# Fitting an antibody to a DUF5710 domain-containing protein

How can an antibody grip a surface where charged and oily side chains lie side by side? Covering the oily ones is favorable, but any polar group buried along with them needs a partner to replace its water. This site, a helix with neighboring loops and strands, belongs to a DUF5710 domain-containing protein from unclassified Gammaproteobacteria.

Target sequence: MEVTKTLLAGKSGTKRYLREYGDNLYCVRYRQDKEKGKRYTTVELIVDEGQLFKGYYQEVHGPHPTQNVNLQIEFSEFELRDRVKAAGARWDKAKKLWELPFYKVKKLGLESRMVNNNPKIHG

Starting antibody Fv: VH: QVQLKESGPGLVAPSQSLSITCTVSGFSRTRTTRNWVRQPPEKGLEWLGMIFSNGIEFYNSALKSRLSITKDNSKSQVFLKMNSLQTDDTARYYCAMSVFLNIIDYWGQGTLVTVSA VL: NIMMTQSPSSLAVSAGEKVTMSCKSSQSVLGDFPRKQYLAWYQQKPGQSPKLLIYWASTRASGVPDRFTGSGSGTDFTLTINSVQTEDLAVYYCHQYLEDHTFGGGTKLEIK

Here is the predicted structure of the unmutated complex.
């Protein structure tokens, strides 16, 4: 079957297919079989998603925006502690570190305070 | 341990606008559809709209003129804006997520929005 | 719009009894590919968020007990609870997801 047209999900004409197949729709293809005199509409769905290798995302992009990361804040740094508390940071008593989602850490400019999240070292 | 967390204003005066933020955590897939669903006290569920990962939006046709759904992928956040609130817009507002087809299979706890003078 | 109508609006039964509740759609919810009924059932216990029970009319979601059974096709669908447990106290919603999303009005299940 020869492909005569391909519409990537999101292009004009794909809304009805998004409603039926959901966000895993990759594309809609129109096809012909001239020997049989038939036309077809086919869809391609993403059925699995993963990293190119284990740890790829972390090595290329760093933490996911919603991933909780750990911050080192000294006891004497009262203003900084108050700022992270106001942003919704949670104190982890076992690790002695503050937890906050990565996107908030970036918003506050505190990437240099991030530490390895290795619980075997602390507990 | 996917979590959806809604953050909203709690109390809103009539004729004002509602803004609610939904943040998703503990989930690594990139193709998800975010839905907004509300439930008035002691009443049923009403779908408000959805936004696809590619930014395409769908709305409940009865409410479309008052609704706007936007997203910020860098923060894993989706936003609901609803204009011209009235007392019958008092409801618990849920953020919900579709990962497989358009089945809504992950729900936040919801945030109560009360519209009163 | 596809409208969803549930009946009855409420019912009360003793633990161990069989319960059947109905959901009707204003038009077919049969999809093309997959060729399945785009119909789901949700359980909402008091003070909780909805929980997916069944999708594709008859497929149980992960972790849903065998006593929950969905059936039907076209426009007529049924949720059956074969031996009701006390923890099944909830409102049950049917839901179509073929064209956007529409929920039924709910069936409230009480345990005597």
């Amino acid at each position: 079957m020869e492909v005569t047209k391909t519409l990537l999900a999101g292009k004009s004409g794909t809304k009805r297919y998004l409603r039926e197949y959901g966000d895993n729709l990759y594309c809609v293809r129109y096809r012909q079989d001239k020997e049989k005199g038939k036309r077809y509409t086919t869809v391609e769905l993403i059925v699995d998603e993963g990293q190119l290798f284990k740890g790829y995302y972390q090595e290329v992009h760093g933490p996911h925006p919603t991933q909780n990361v750990n911050l080192q804040i000294e006891f004497s740094e009262f203003e900084l502690r108050d700022r992270v508390k106001a942003a919704g940071a949670r104190w982890d008593k076992a690790k002695k570190l503050w937890e906050l989602p990565f996107y908030k850490v970036k918003k506050l400019g505190l990437e240099s305070r991030m530490v390895n999240n290795n619980p075997k070292i602390h507990g | 341990q996917v979590q959806l967390k809604e953050s909203g204003p709690g109390l809103v005066a009539p004729s004002q606008s509602l803004s609610i933020t939904c943040t998703v955590s503990g989930f690594s897939r990139t193709r998800t559809t975010r839905n907004w669903v509300r439930q008035p006290p002691e009443k049923g569920l009403e779908w408000l709209g959805m936004i696809f990962s590619n930014g395409i939006e769908f709305y409940n046709s009865a409410l479309k003129s008052r609704l706007s759904i936007t997203k910020d992928n860098s923060k894993s956040q989706v936003f609901l804006k609803m204009n011209s609130l009235q007392t019958d817009d008092t409801a618990r507002y849920y953020c919900a997520m579709s990962v497989f087809l358009n089945i809504i299979d992950y729900w936040g706890q919801g945030t109560l929005v009360t519209v009163s003078a | 719009n596809i409208m969803m109508t549930q009946s009855p609006s409420s019912l009360a039964v003793s633990a161990g009894e069989k319960v059947t509740m109905s959901c009707k759609s204003s038009q077919s919810v049969l999809g093309d590919f997959p060729r399945k009924q785009y119909l789901a059932w949700y359980q909402q216990k008091p003070g909780q968020s909805p929980k997916l029970l069944i999708y594709w009319a008859s497929t149980r979601a992960s972790g849903v007990p065998d006593r929950f059974t969905g059936s039907g096709s076209g426009t007529d669908f049924t949720l059956t609870i074969n031996s009701v447990q006390t923890e099944d106290l909830a409102v049950y919603y049917c839901h179509q997801y073929l064209e956007d999303h529409t929920f039924g009005g709910g069936t409230k299940l009480e345990i005597k």

Every structure here is predicted, and every change in binding is a computer's estimate rather than a measurement. Numbering runs sequentially along each chain, and antibody residues are labelled heavy or light. Each round modifies the parent, the best design so far.

## Round 1

Problem: What does heavy F27V + T33S, in CDR-H1, do to the starting design?

Solution: It is expected to make little difference, so the parent stays. The starting design has no reliable placement on the target, leaving no old contacts to compare. In the variant, heavy Val27 makes no lasting contact and heavy Ser33 only grazes the target's Asp23.

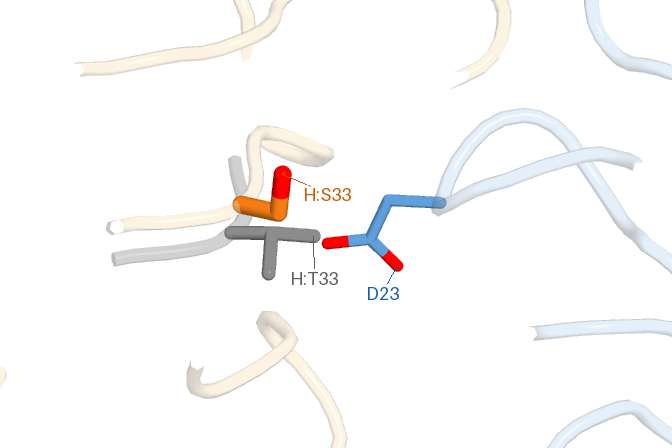
Heavy T33S near Asp23, with the old side chain gray, the new one orange and target residues blue, as in all close-ups. The close-ups each come from a single predicted structure, whose polar contacts are dashed; the discussion ignores those that don't recur across predictions.

## Round 2

Problem: How does heavy F58Y, in CDR-H2, fare?

Solution: The swap is expected to hurt and is dropped. It adds a hydroxyl to the ring, but neither design docks convincingly, so contacts cannot explain the loss.

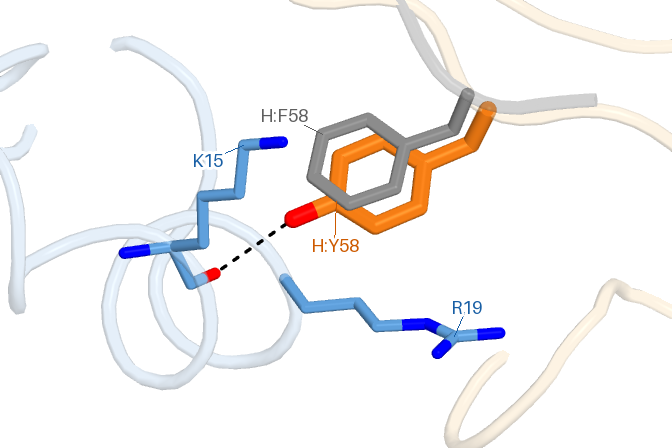
Heavy F58Y with the target's Lys15 and Arg19.

## Round 3

Problem: What follows from heavy N102S, in CDR-H3?

Solution: Predicted binding hardly moves, and the parent is retained. Serine is shorter than asparagine and still polar, but the binding geometry is uncertain with either.

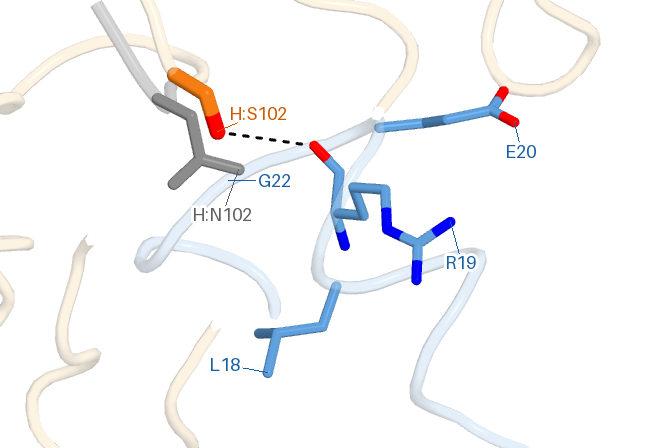
Heavy N102S with the target's Leu18, Arg19, Glu20 and Gly22.

## Round 4

Problem: What happens with heavy F52R, in CDR-H2?

Solution: Arginine is expected to hurt, so phenylalanine stays. A flexible cation replaces a nonpolar ring, though with neither design reliably placed, no particular contact can be blamed.

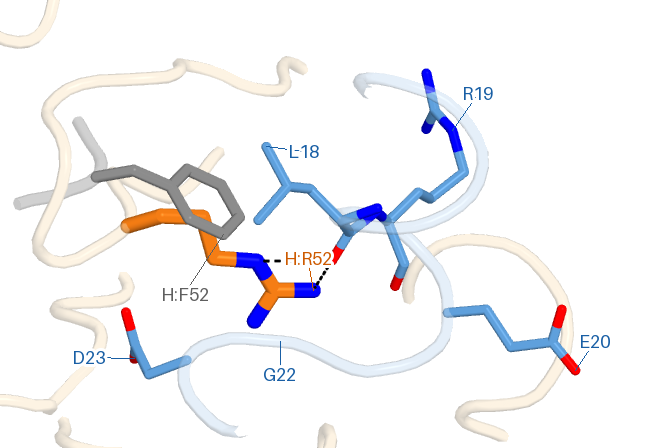
Heavy F52R with the target's Leu18, Arg19, Glu20, Gly22 and Asp23.

## Round 5

Problem: What is the effect of heavy L101F, in CDR-H3?

Solution: This swap is expected to help, and it joins the parent. The previously unsettled antibody now has a credible position, with heavy Phe101 against Tyr21 of the target helix. A flat ring plausibly suits that tyrosine better than branched leucine does.

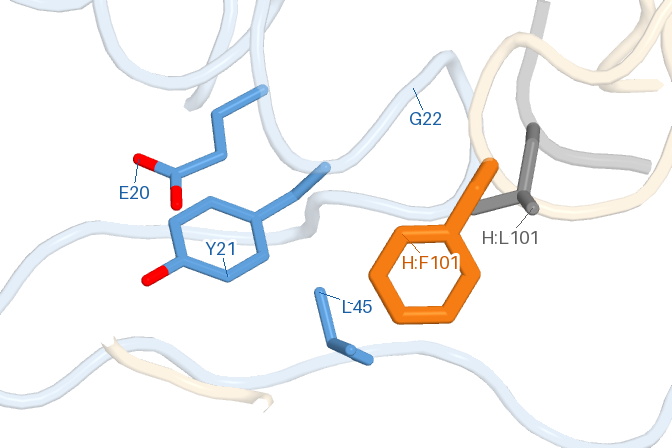
Heavy L101F with the target's Glu20, Tyr21, Gly22 and Leu45.

## Round 6

Problem: How does light Y97E, in CDR-L3, compare with the parent?

Solution: It is expected to hurt and is discarded. Light Tyr97 brushes the target's Arg19, whereas glutamate finds no steady partner, despite its opposite charge.

Light Phe33 shifts its backbone hydrogen bond from the target's Tyr21 to Glu20, which also bonds to light Tyr38 but has the like-charged light Asp32 nearby. Light Pro34 leaves the target's Tyr21, and heavy Lys75 leaves the target's Tyr103. The cost may lie in this wider rearrangement.

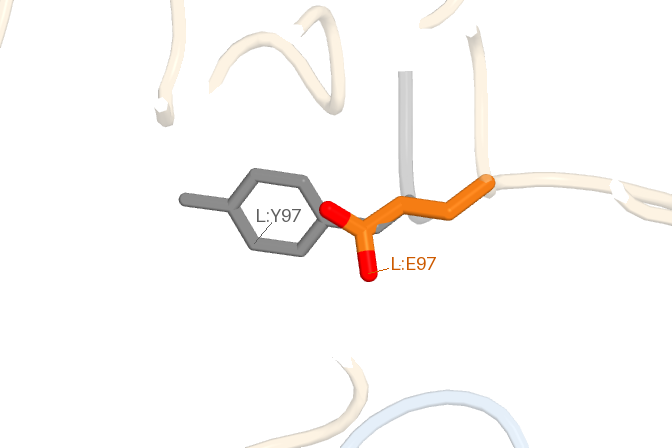
Light Y97E, with no target residue near enough to draw.

## Round 7

Problem: What does light D32Y, in CDR-L1, change?

Solution: The expected effect is neutral, so aspartate remains. Light Asp32 skims the target's Glu20, while tyrosine hydrogen-bonds to it through the backbone. Neither that bond nor removing a negative charge brings a clear gain.

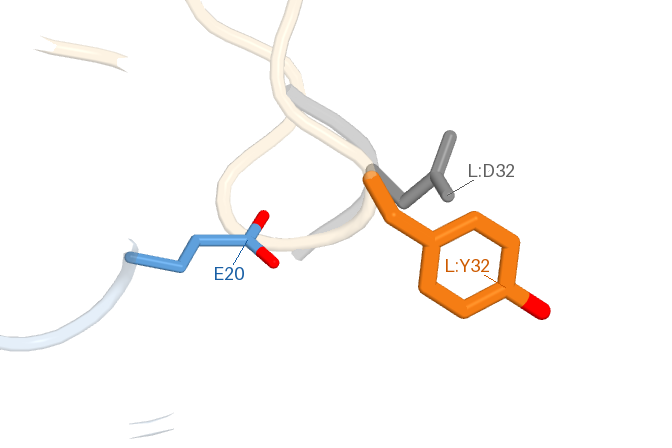
Light D32Y by the target's Glu20, with the old binder overlaid on the new pose.

## Round 8

Problem: What comes of heavy N102R, in CDR-H3?

Solution: It is expected to hurt badly and is rejected. Heavy Asn102 hydrogen-bonds to the backbone of the target's Leu18 and Arg19; with arginine, the antibody no longer docks reliably. The long, charged side chain probably cannot fit where a compact amide does. Serine's neutral result came in a parent that was already unsettled.

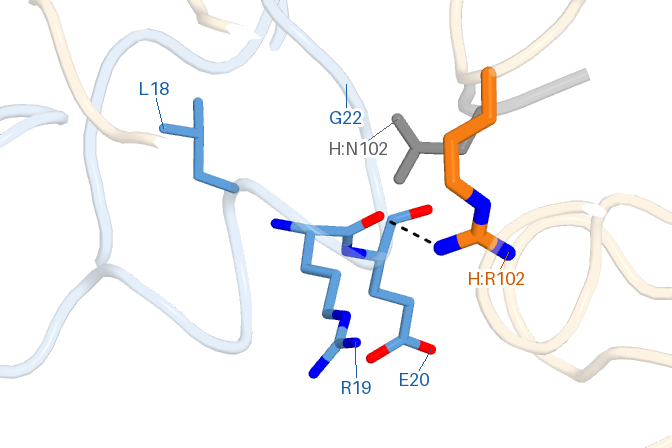
Heavy N102R with the target's Leu18, Arg19, Glu20 and Gly22.

## Round 9

Problem: How does heavy T33L + F58P, spanning CDR-H1 and CDR-H2, turn out?

Solution: The pair is expected to hurt severely, and neither swap is kept. In the parent, heavy Thr33 grazes the target's Asp23 and heavy Phe58 rests on the target's Lys15 and Arg19. The variant has no dependable placement. Leucine removes a hydroxyl near an acid, while proline removes the aromatic ring and constrains the backbone; either could be responsible.

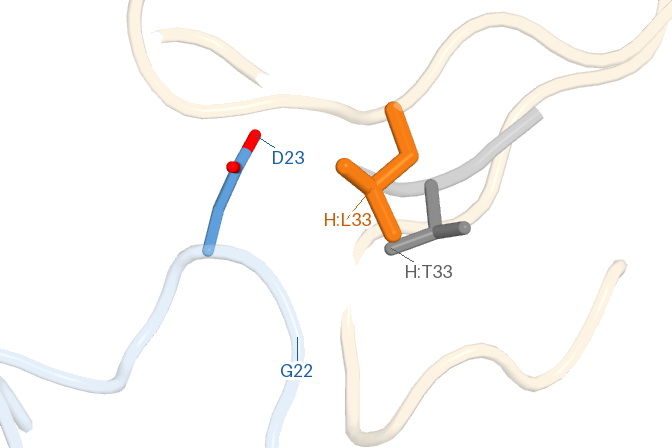
Heavy T33L with the target's Gly22 and Asp23.

## Round 10

Problem: What about heavy F52V + light F33L, in CDR-H2 and CDR-L1?

Solution: Together they are expected to hurt, leaving the parent unchanged. Heavy Phe52 covers the target's Leu18, Gly22 and Asp23, and the backbone of light Phe33 bonds to the target's Tyr21. After the swaps, docking becomes uncertain. Valine may be too small for that patch, but this round cannot separate the two changes.

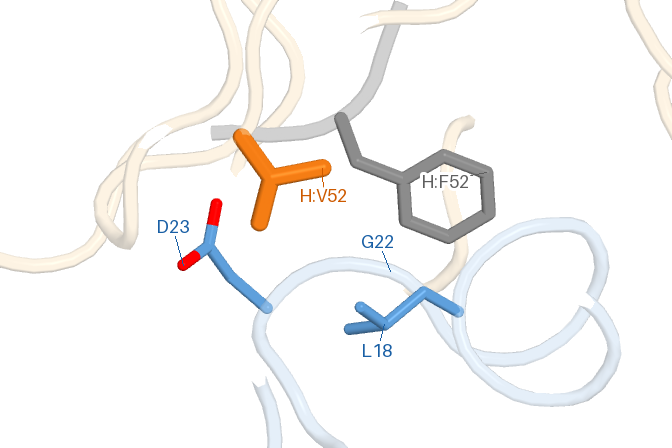
Heavy F52V with the target's Leu18, Gly22 and Asp23.

## Round 11

Problem: What does heavy N54H, in CDR-H2, do?

Solution: No real change is expected, and it is not adopted. Histidine sits against the target's Ala9, Gly10 and Leu18, which asparagine only skims. However, heavy Arg31 loses its hydrogen bond to the backbone of the target's Asp23, perhaps cancelling the gain.

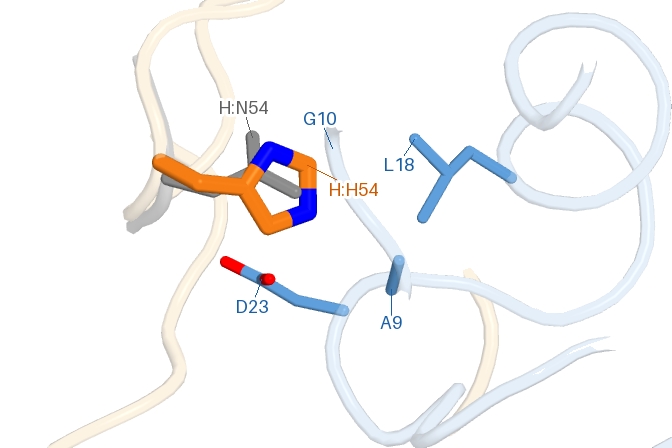
Heavy N54H with the target's Ala9, Gly10, Leu18 and Asp23.

## Round 12

Problem: How does light P34T, in CDR-L1, affect the design?

Solution: Threonine is expected to help and is carried forward. It keeps proline's contact with the target's Tyr21 and adds a backbone hydrogen bond to the target's Glu20. Unlike proline, it has a backbone NH to donate, which may explain the benefit.

Light Phe33 gives up its backbone bond to the target's Tyr21 but now lies against the target's Arg16 and Tyr17. These gains apparently outweigh light Asp32 approaching the like-charged Glu20 of the target.

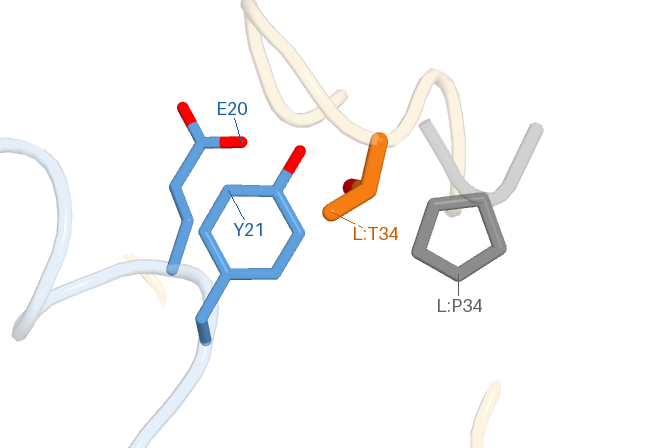
Light P34T with the target's Glu20 and Tyr21.

## Round 13

Problem: What does light F33L, in CDR-L1, do on its own?

Solution: It is expected neither to help nor to hurt, so phenylalanine stays. Both side chains lie against the target's Arg16, Tyr17, Glu20 and Tyr21, with the same backbone bond to Glu20. Aromaticity seems unnecessary here. This points toward heavy F52V as the problem in round 10, although the parent has since changed.

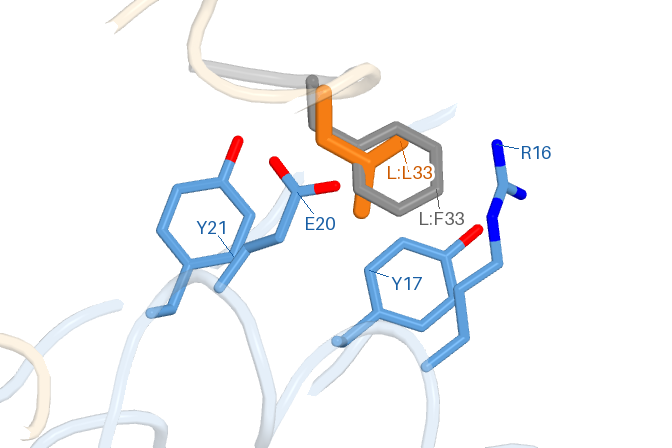
Light F33L by the target's Arg16, Tyr17, Glu20 and Tyr21, with the old binder overlaid on the new pose.

## Round 14

Problem: What results from heavy F52K + E57H, both in CDR-H2?

Solution: This combination is expected to hurt greatly and is set aside. Heavy Lys52 retains the target's Gly22 but loses Leu18 and Asp23, and heavy His57 loses glutamate's faint contact with the target's Lys15. Heavy Ile56 also lifts off the target's Lys15 and Leu18, and heavy Arg31 stops packing against the target's Asp23.

New hydrogen bonds, from heavy Thr33 to the target's Asp23 and from the heavy Phe101 backbone to the target's Asn24, do not compensate. Uncovering Leu18 is a plausible cause, though neither swap is tested alone.

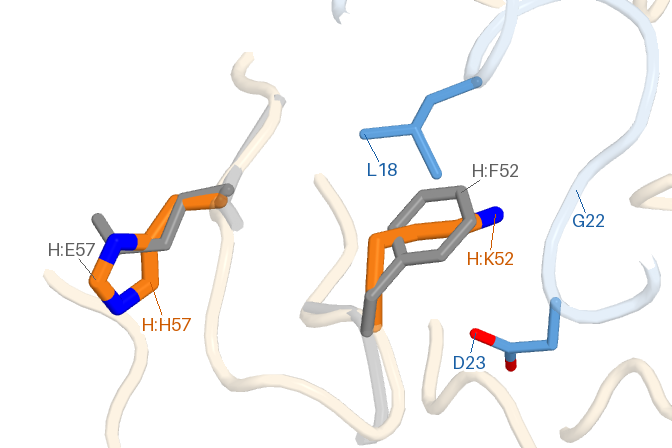
Heavy F52K + E57H by the target's Leu18, Gly22 and Asp23, with the old binder overlaid on the new pose.

## Round 15

Problem: How does heavy N54M + I56V, also in CDR-H2, perform?

Solution: The pair is expected to help and becomes the parent. Heavy Met54 settles against the target's Ala9, Gly10 and Leu18, which asparagine only brushes along with Asp23. Heavy Val56 preserves isoleucine's contacts with the target's Gly10, Lys15 and Leu18. Heavy Thr33 gains a hydrogen bond to the target's Asp23, and the heavy Glu57 backbone gains one to the target's Lys15.

Flexible, nonpolar methionine may suit this patch, but histidine reaches the same residues without benefit, so the credit stays with the pair.

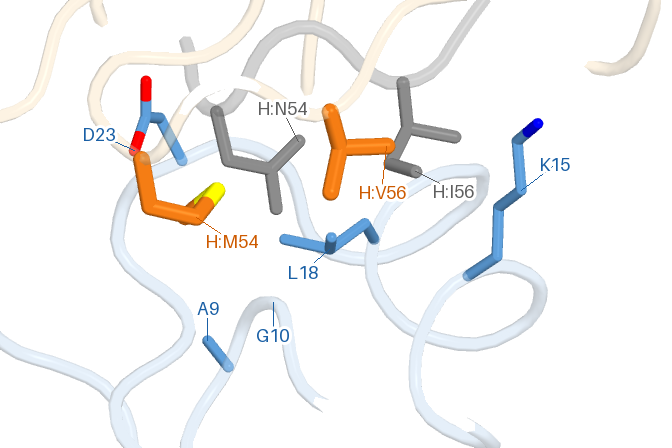
Heavy N54M + I56V with the target's Ala9, Gly10, Lys15, Leu18 and Asp23.

## What the target wants

The best design combines heavy N54M + I56V + L101F with light P34T. It is predicted to bind far better than the start, with moderate confidence in the interface.

Final antibody Fv: VH: QVQLKESGPGLVAPSQSLSITCTVSGFSRTRTTRNWVRQPPEKGLEWLGMIFSMGVEFYNSALKSRLSITKDNSKSQVFLKMNSLQTDDTARYYCAMSVFFNIIDYWGQGTLVTVSA VL: NIMMTQSPSSLAVSAGEKVTMSCKSSQSVLGDFTRKQYLAWYQQKPGQSPKLLIYWASTRASGVPDRFTGSGSGTDFTLTINSVQTEDLAVYYCHQYLEDHTFGGGTKLEIK

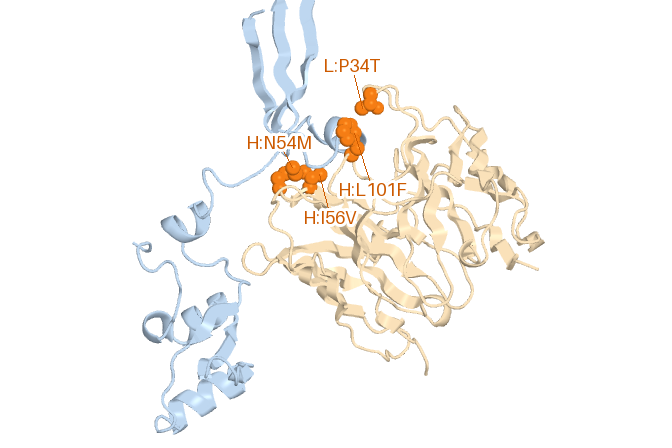
The final complex, target pale blue and binder pale orange, with side chains that differ from the start as orange spheres.

The predictions favor nonpolar cover on the target helix and adjoining loops: aromatic rings at heavy 101 for Tyr21, heavy 52 for Leu18 and Gly22, and heavy 58 for Lys15 and Arg19. Methionine and valine at heavy 54 and 56 together cover the region around the target's Gly10 and Leu18, while light 33 accepts phenylalanine or leucine.

Polar contacts complete the fit. The predictions favor asparagine at heavy 102 for the target backbone, and threonine at light 34, whose backbone bonds to the target's Glu20. Heavy Thr33 and Ser53 bond to the target's Asp23. Heavy Arg29, Thr30 and Arg31, never varied, engage the target's Asp48, Glu49 and the backbone of Asp23 and Leu25, respectively.

The predictions argue against arginine at heavy 102, glutamate at light 97 and tyrosine at heavy 58, as well as heavy T33L + F58P. Every tested variant that replaces heavy Phe52 is also expected to hurt.